User: The target is the uncharacterized protein MJ0572 from Methanocaldococcus jannaschii.

Target sequence: MDENIKKAEYYYKKGVEVGNKGDVEKALEYFNKAIELNPFYRDAWFNKALALRILGRYEEARECFFRGLAVEKHLTHKKYNSDDEK

Starting antibody Fv, numbered sequentially along each chain: VH: QVQLQQSGPRLVRPSQTLSLTCAISGDSITRPLYVWSWIRQSPSRGLEWLGRTYGKNPRSNDYAVSVKSRITVNPDTSRNQFTLQLNSVTPEDTALYYCARGKILLSSGSLYFDYWGQGTLVTVSS VL: QSALTQPASVSGSPGQSITISCTGTSSDIGDGDSVSWYQQHPDKAPKVLLYEVSKRPSGVSSRFSGSKSGNTASLTISGLQAEDQADYHCSSFVRGIYDVFGGGTKLTVL

Predicted starting complex, target first:
């Protein structure tokens, strides 16, 4: 199992924890760490975009949402090709 | 206790702008982790989310794809209220309109609506 | 066309358990915990029953429970009572931006 994927999940969960307590700025820092470790972490991109919208940082949020969509499309293609392999 | 009170006209002619207001008591429109939304209901489409404001920066507003070209949600922090404007209405916009408070849960990347206005039935007809 | 598919109606007798399904795509429901359920009596606004798939707000009876398997979320009402007769709506918060709803399910208590 990829060590970076596990570390990314750890930082994502820390971002969630602090964000739910109201510290959205700190949540953003943790989501950034999760993305650095796993650039294909779809939910981290979408939650980063949500945090940025809450903070009023519209243009950064839009870019992150687009990146989340690109990751989602990539993961969908990978899953579909794997399921069709003979 | 949080209450959402809706107001606005119930009859709108085609091609005009539908405008509704939602006044908030018992909470602040700028409260963190809460968003302020418009949702409509019709027999043919059921519940349909239209858009939300985060209360502070309307540039951060989110809108449903189906109405994005016609909708504006305007927060008014001084009056603690928010409005819906839906331009160029047609009879398909006839619906029961609700405002609602949404609570954001970063734990699951989720949101649920815990307080709703009383509903306003808007008819779009000649 | 609702993004989430629910049965149009279900029925049950007092004391029975019933289950209402809510099916979407992997993008709409998937592995996430973004599903909520609402109860709506005639001429009233919806009221949240469950959030994060299975969590109950304060004041909601433990007779209401929720689960998810694959792209299908389920609301189960145990010990069915006459006042449970209502419309039930599922929703999901998709990609941290869109709220999508099911078409609604009318529950009839016989």
């Amino acid at each position: 199992m990829d060590e970076n994927i596990k570390k990314a999940e750890y930082y994502y969960k820390k971002g969630v924890e602090v964000g739910n307590k109201g510290d959205v700025e700190k949540a953003l820092e943790y989501f950034n760490k999760a993305i650095e470790l796993n650039p294909f972490y779809r939910d981290a991109w979408f939650n980063k975009a949500l945090a940025l919208r809450i903070l009023g940082r519209y243009e950064e949020a839009r870019e992150c949402f687009f990146r989340g969509l690109a990751v989602e499309k990539h993961l969908t293609h990978k899953k579909y090709n794997s399921d069709d392999e003979k | 206790q949080v209450q959402l009170q809706q107001s606005g006209p119930r009859l709108v002619r085609p091609s005009q702008t539908l405008s509704l207001t939602c006044a908030i008591s018992g909470d602040s429109i700028t409260r963190p982790l809460y968003v302020w939304s418009w949702i409509r209901q019709s027999p043919s489409r059921g519940l349909e989310w239209l858009g939300r404001t985060y209360g502070k920066n309307p540039r951060s507003n989110d809108y449903a794809v189906s109405v994005k070209s016609r909708i504006t949600v305007n927060p008014d922090t001084s009056r603690n209220q928010f409005t819906l404007q839906l331009n160029s209405v047609t009879p398909e916009d006839t619906a029961l309109y609700y405002c609602a408070r949404g609570k954001i849960l970063l734990s699951s990347g989720s949101l649920y609506f815990d307080y709703w206005g009383q509903g306003t039935l808007v008819t779009v007809s000649s | 066309q609702s993004a989430l598919t629910q049965p149009a109606s279900v029925s049950g007798s007092p004391g029975q358990s019933i289950t209402i399904s809510c099916t979407g795509t992997s993008s709409d429901i998937g592995d996430g915990d973004s599903v909520s359920w609402y109860q709506q009596h005639p001429d009233k606004a919806p009221k949240v029953l469950l959030y994060e798939v299975s969590k109950r707000p304060s004041g909601v009876s433990s007779r209401f429970s929720g689960s998810k398997s694959g792209n299908t979320a389920s609301l189960t009402i145990s010990g069915l009572q006459a006042e449970d007769q209502a419309d039930y709506h599922c929703s999901s918060f998709v990609r941290g931006i869109y709220d999508v709803f099911g078409g609604g399910t009318k529950l009839t208590v016989l």

All structures and effects on binding here are computed rather than measured.

With H: and L: marking the heavy and light chains, and target residues unprefixed, what does H:L106N in CDR-H3 do?

Advisor: It is predicted to leave the stability of the complex about the same, so the starting design remains the parent. Leucine rests against G19 and L50, while its backbone hydrogen-bonds to N20 and N47. Asparagine gives up the packing but keeps those bonds. New contacts elsewhere, including a salt bridge from H:R59 to E59, may offset the loss.

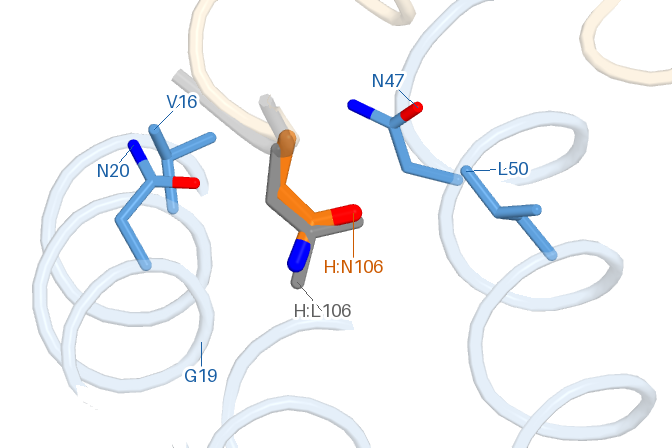
H:L106N is shown with the old side chain gray, the new one orange, and target residues V16, G19, N20, N47 and L50 blue. Here and below, any dashes link polar atoms that lie close in one sampled model; the text counts only contacts that most of the models share.

User: What about L:R95S in CDR-L3?

Advisor: This candidate probably destabilizes the modelled complex and is not kept. Arginine lies along F46, F65 and L69 and forms a salt bridge with E72, whereas serine reaches only F65. The site appears to suit a long side chain that covers hydrophobic surface and ends in a positive charge.

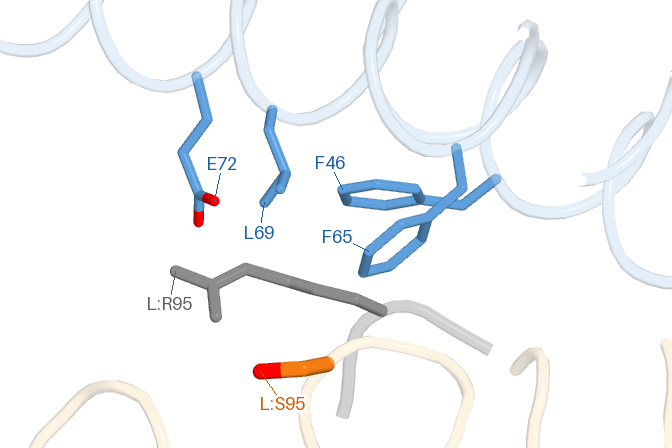
L:R95S is shown with target residues F46, F65, L69 and E72.

User: How does H:P32L/H:G109V fare, in CDR-H1 and CDR-H3?

Advisor: The pair is predicted to stabilize the complex and becomes the parent. H:P32 has no steady contact with the target, and leucine only grazes G22 and I54. Valine at H:109 settles against N47, which glycine hardly reaches. That added packing is a plausible cause, but neither substitution is tested alone.

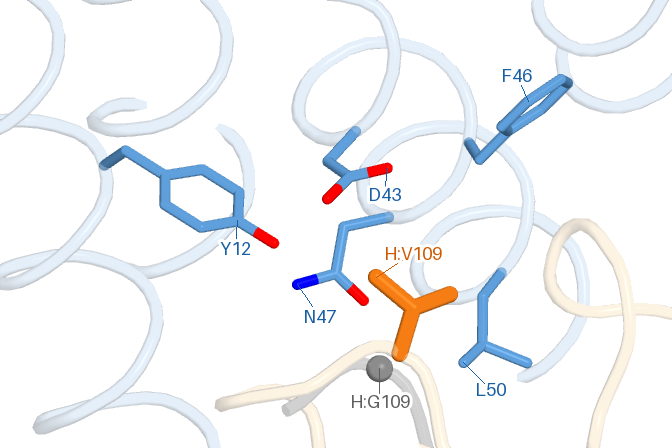
H:G109V is shown near target residues D43, F46, N47 and L50.

User: And H:L106R?

Advisor: Arginine is predicted to destabilize the complex, so leucine stays. It trades packing against G19, N47 and L50 for N20, F31 and A51, and hydrogen-bonds to the N47 backbone. Meanwhile H:L33 loses N20 and H:V109 loses N47. A long, charged side chain may fit poorly in this partly hydrophobic spot and displace its neighbors.

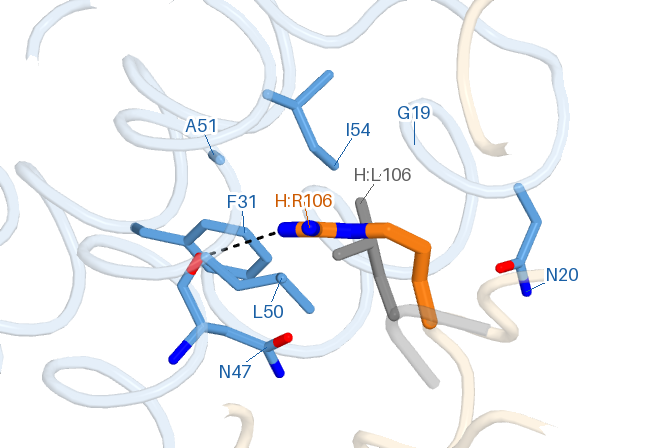
H:L106R appears among target residues G19, N20, F31, N47, L50 and A51.

User: What happens with H:Y54R in CDR-H2?

Advisor: The prediction is a large destabilization, and the parent is unchanged. Tyrosine lies against L50, R53 and I54 and hydrogen-bonds to R53. The arginine cannot be placed reliably, so its contacts are unknown. Losing the ring and bringing a positive charge near R53 could both be costly.

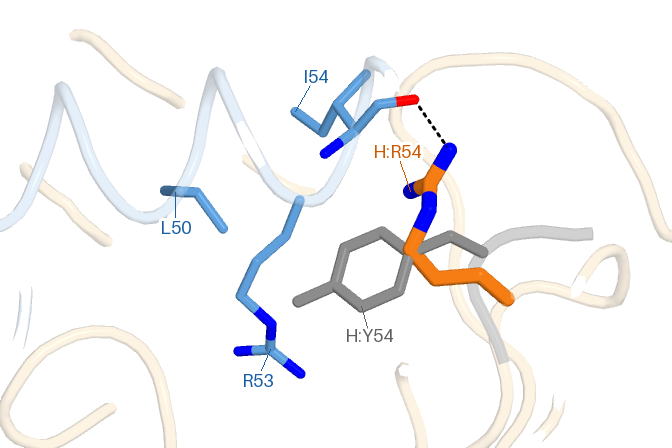
H:Y54R is drawn with target residues L50, R53 and I54.

User: What does L:D31S do in CDR-L1?

Advisor: It is predicted to stabilize the complex and is carried forward. Aspartate has packing, a backbone hydrogen bond and a salt bridge with R42, but it also sits near the negatively charged E72. Serine simply hydrogen-bonds to R42. Relief from that repulsion seems to outweigh the lost salt bridge.

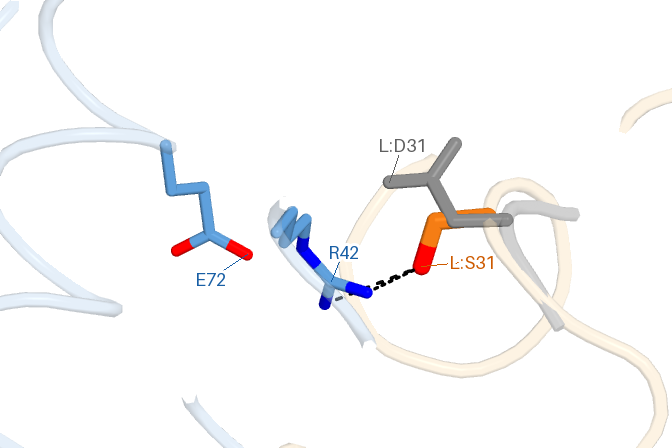
L:D31S is shown beside target residues R42 and E72.

User: How about H:L33W in CDR-H1?

Advisor: Predicted stability is essentially unchanged, and the parent keeps leucine, which contacts N20. Tryptophan instead meets G19 and I54 and hydrogen-bonds to the G19 backbone, while H:L32 gains packing. However, H:Y54 loses L50, H:I104 loses I54, and H:N57 loses its bond to G56, so gains and losses may cancel.

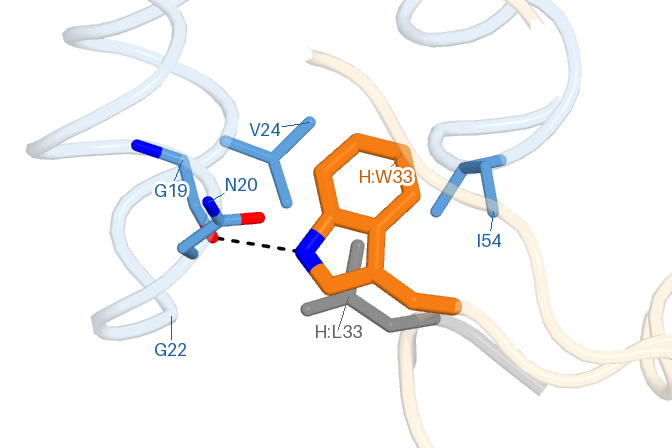
H:L33W appears with target residues G19, N20, G22, V24 and I54.

User: What is the effect of L:S31Q?

Advisor: It probably destabilizes the predicted complex, so serine stays. Glutamine preserves the hydrogen bond to R42 and adds packing there. Elsewhere, H:V109 gains F46 and H:Y54 loses L50. These contacts do not clearly explain the result.

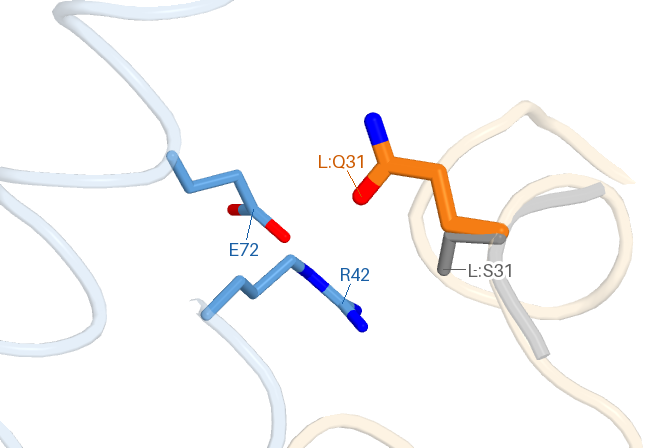
L:S31Q is drawn beside target residues R42 and E72.

User: And H:Y54F?

Advisor: This substitution is predicted to destabilize the complex and is dropped. Phenylalanine still covers L50, R53 and I54, but without the hydroxyl it loses the hydrogen bond to R53. L:I97 also slips off R53, and H:V109 off D43. Together with the arginine candidate, this suggests that the position needs both a ring and a hydrogen-bonding group.

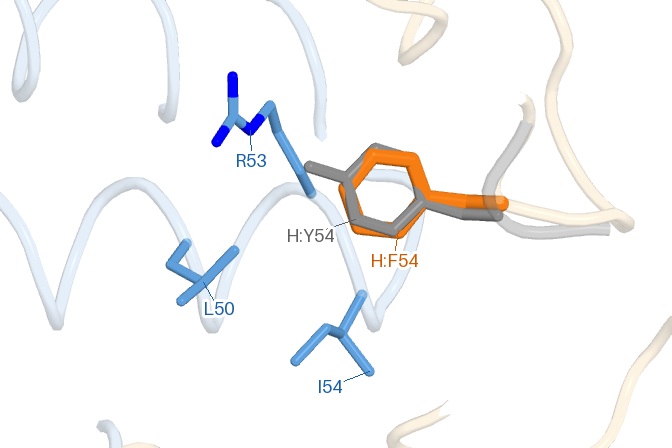
H:Y54F is shown with target residues L50, R53 and I54.

User: What does H:V109P do in CDR-H3?

Advisor: Proline is predicted to stabilize the complex, giving a new parent. Packing shifts from D43 and N47 to N47 and the hydrophobic L50. The backbone of H:S107 gains hydrogen bonds to Y12 and N47, while that of H:L106 loses its bond to N47. Proline restricts backbone motion and may hold the loop in a shape that suits this surface.

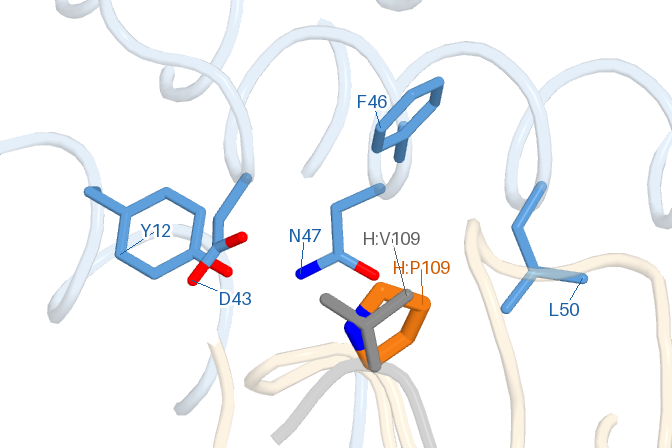
H:V109P appears among target residues Y12, D43, F46, N47 and L50.

User: How does L:F93L in CDR-L3 compare?

Advisor: It is predicted to be roughly neutral and is not adopted. Phenylalanine touches L50, whereas leucine makes no lasting contact with the target. The ring may be dispensable because heavy-chain residues also cover L50.

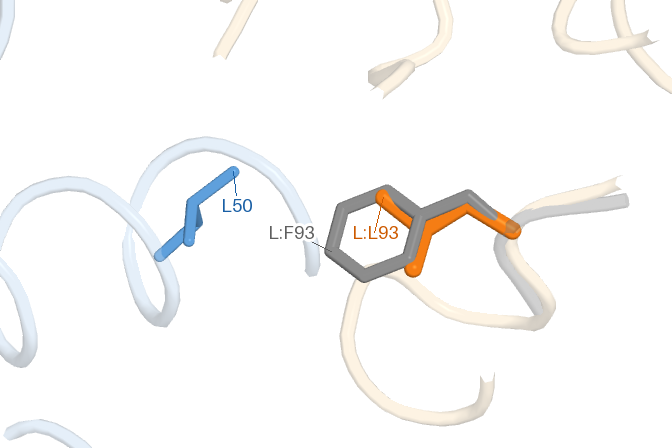
L:F93L is drawn with target residue L50.

User: What about L:S27D/L:I97E, in CDR-L1 and CDR-L3?

Advisor: Together they are predicted to destabilize the complex slightly, and the parent stands. L:S27 makes a backbone hydrogen bond to R42, which aspartate loses while placing its charge near E72. L:I97 rests against R53 and F65, and glutamate retains only F65. Repulsion or reduced packing could be responsible, but this candidate cannot separate them.

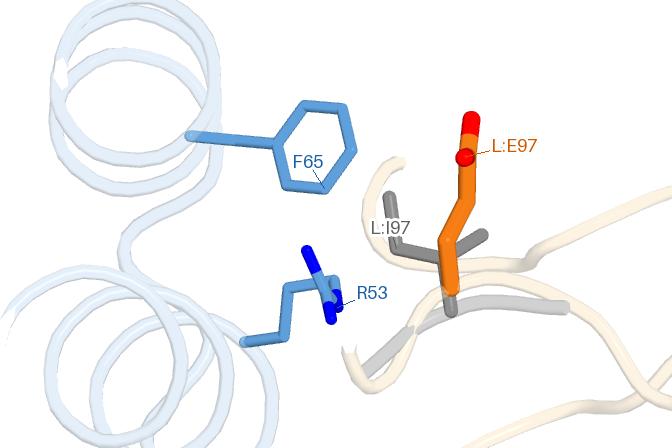
L:I97E is shown beside target residues R53 and F65.

User: And L:S31N?

Advisor: The complex is predicted to be about as stable as before, so serine is retained. In the current parent, serine only brushes R42 and D43, while asparagine sits against R42. As with glutamine, more contact with R42 brings no evident benefit.

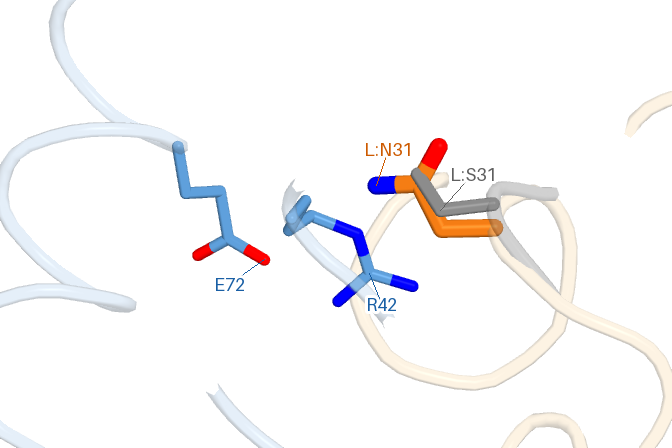
L:S31N appears with target residues R42 and E72.

User: What comes of H:L106I/H:S108H in CDR-H3?

Advisor: This candidate is predicted to destabilize the complex and is set aside. Isoleucine keeps G19, N47 and the backbone bond to N20, but exchanges L50 for F31. Histidine, like serine, only skims Y12 and D43, and also brushes N47. Elsewhere, L:F93 loses L50 and H:N57 loses packing with G56. Branching close to the backbone may strain the loop, though the histidine could also contribute.

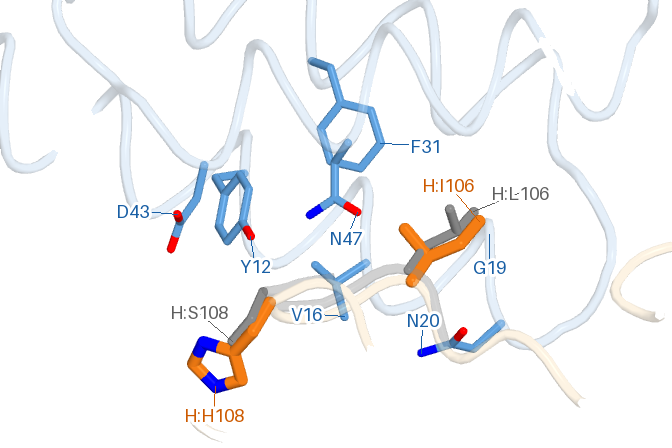
H:L106I/H:S108H is shown with target residues Y12, G19, N20, F31, D43 and N47.

User: What does H:S107G do in the same loop?

Advisor: It is predicted to stabilize the complex slightly and is kept. Glycine makes the same backbone hydrogen bonds to Y12 and N47 as serine. H:Y54 loses L50, and H:L106 and H:P109 lose packing with N47, so the contacts do not account for the gain. Glycine may adopt the required backbone shape more easily.

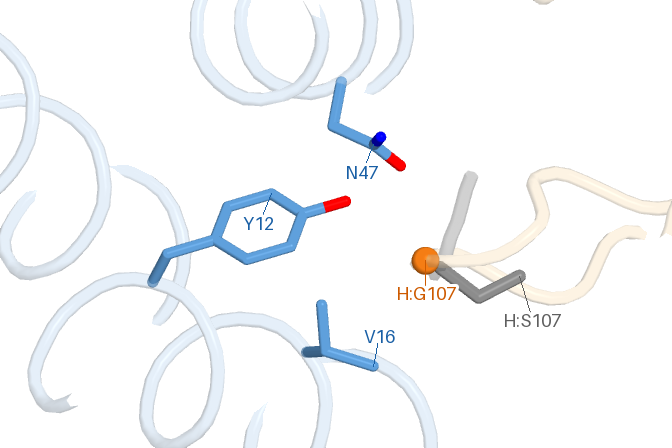
H:S107G is drawn near target residues Y12, V16 and N47.

User: Which design is best overall?

Advisor: The one carrying H:P32L/H:S107G/H:G109P/L:D31S. Its complex is predicted to be far more stable than the starting one, and its interface is modelled with confidence.

Its sequence: VH: QVQLQQSGPRLVRPSQTLSLTCAISGDSITRLLYVWSWIRQSPSRGLEWLGRTYGKNPRSNDYAVSVKSRITVNPDTSRNQFTLQLNSVTPEDTALYYCARGKILLGSPSLYFDYWGQGTLVTVSS VL: QSALTQPASVSGSPGQSITISCTGTSSDIGSGDSVSWYQQHPDKAPKVLLYEVSKRPSGVSSRFSGSKSGNTASLTISGLQAEDQADYHCSSFVRGIYDVFGGGTKLTVL

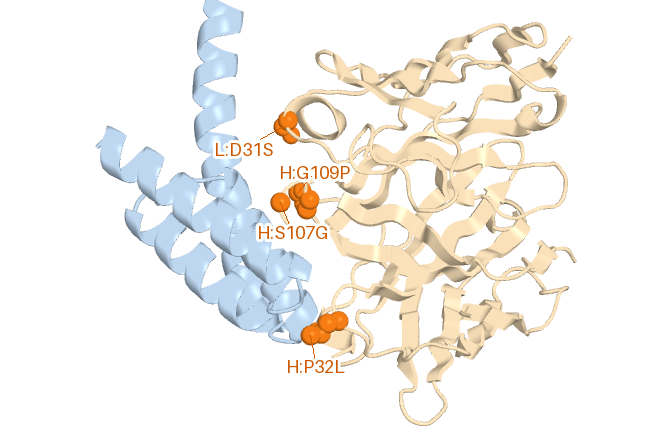
The whole final complex is shown with the target pale blue, the binder pale orange, and side chains that differ from the start as orange spheres.

User: What does this target want from a binder?

Advisor: The predictions favor surrounding R53 with partners: a hydrogen bond from H:Y54, a salt bridge from framework residue H:D62, a backbone bond from L:G96 and packing from L:I97. Hydrophobic side chains at H:I104, H:L106 and H:P109 cover L50, with H:I104 also reaching I54. A long, positive residue at L:95 probably suits the stretch across F46, F65 and L69 to E72.

In CDR-H3, they favor proline at H:109 and, slightly, glycine at H:107, with the loop backbone bonding to Y12, N20 and N47. At L:31, they prefer a small, neutral, polar residue such as serine or asparagine.

They disfavor arginine at H:106 and especially H:54, removal of the H:Y54 hydroxyl, and, it appears, negative charge near E72.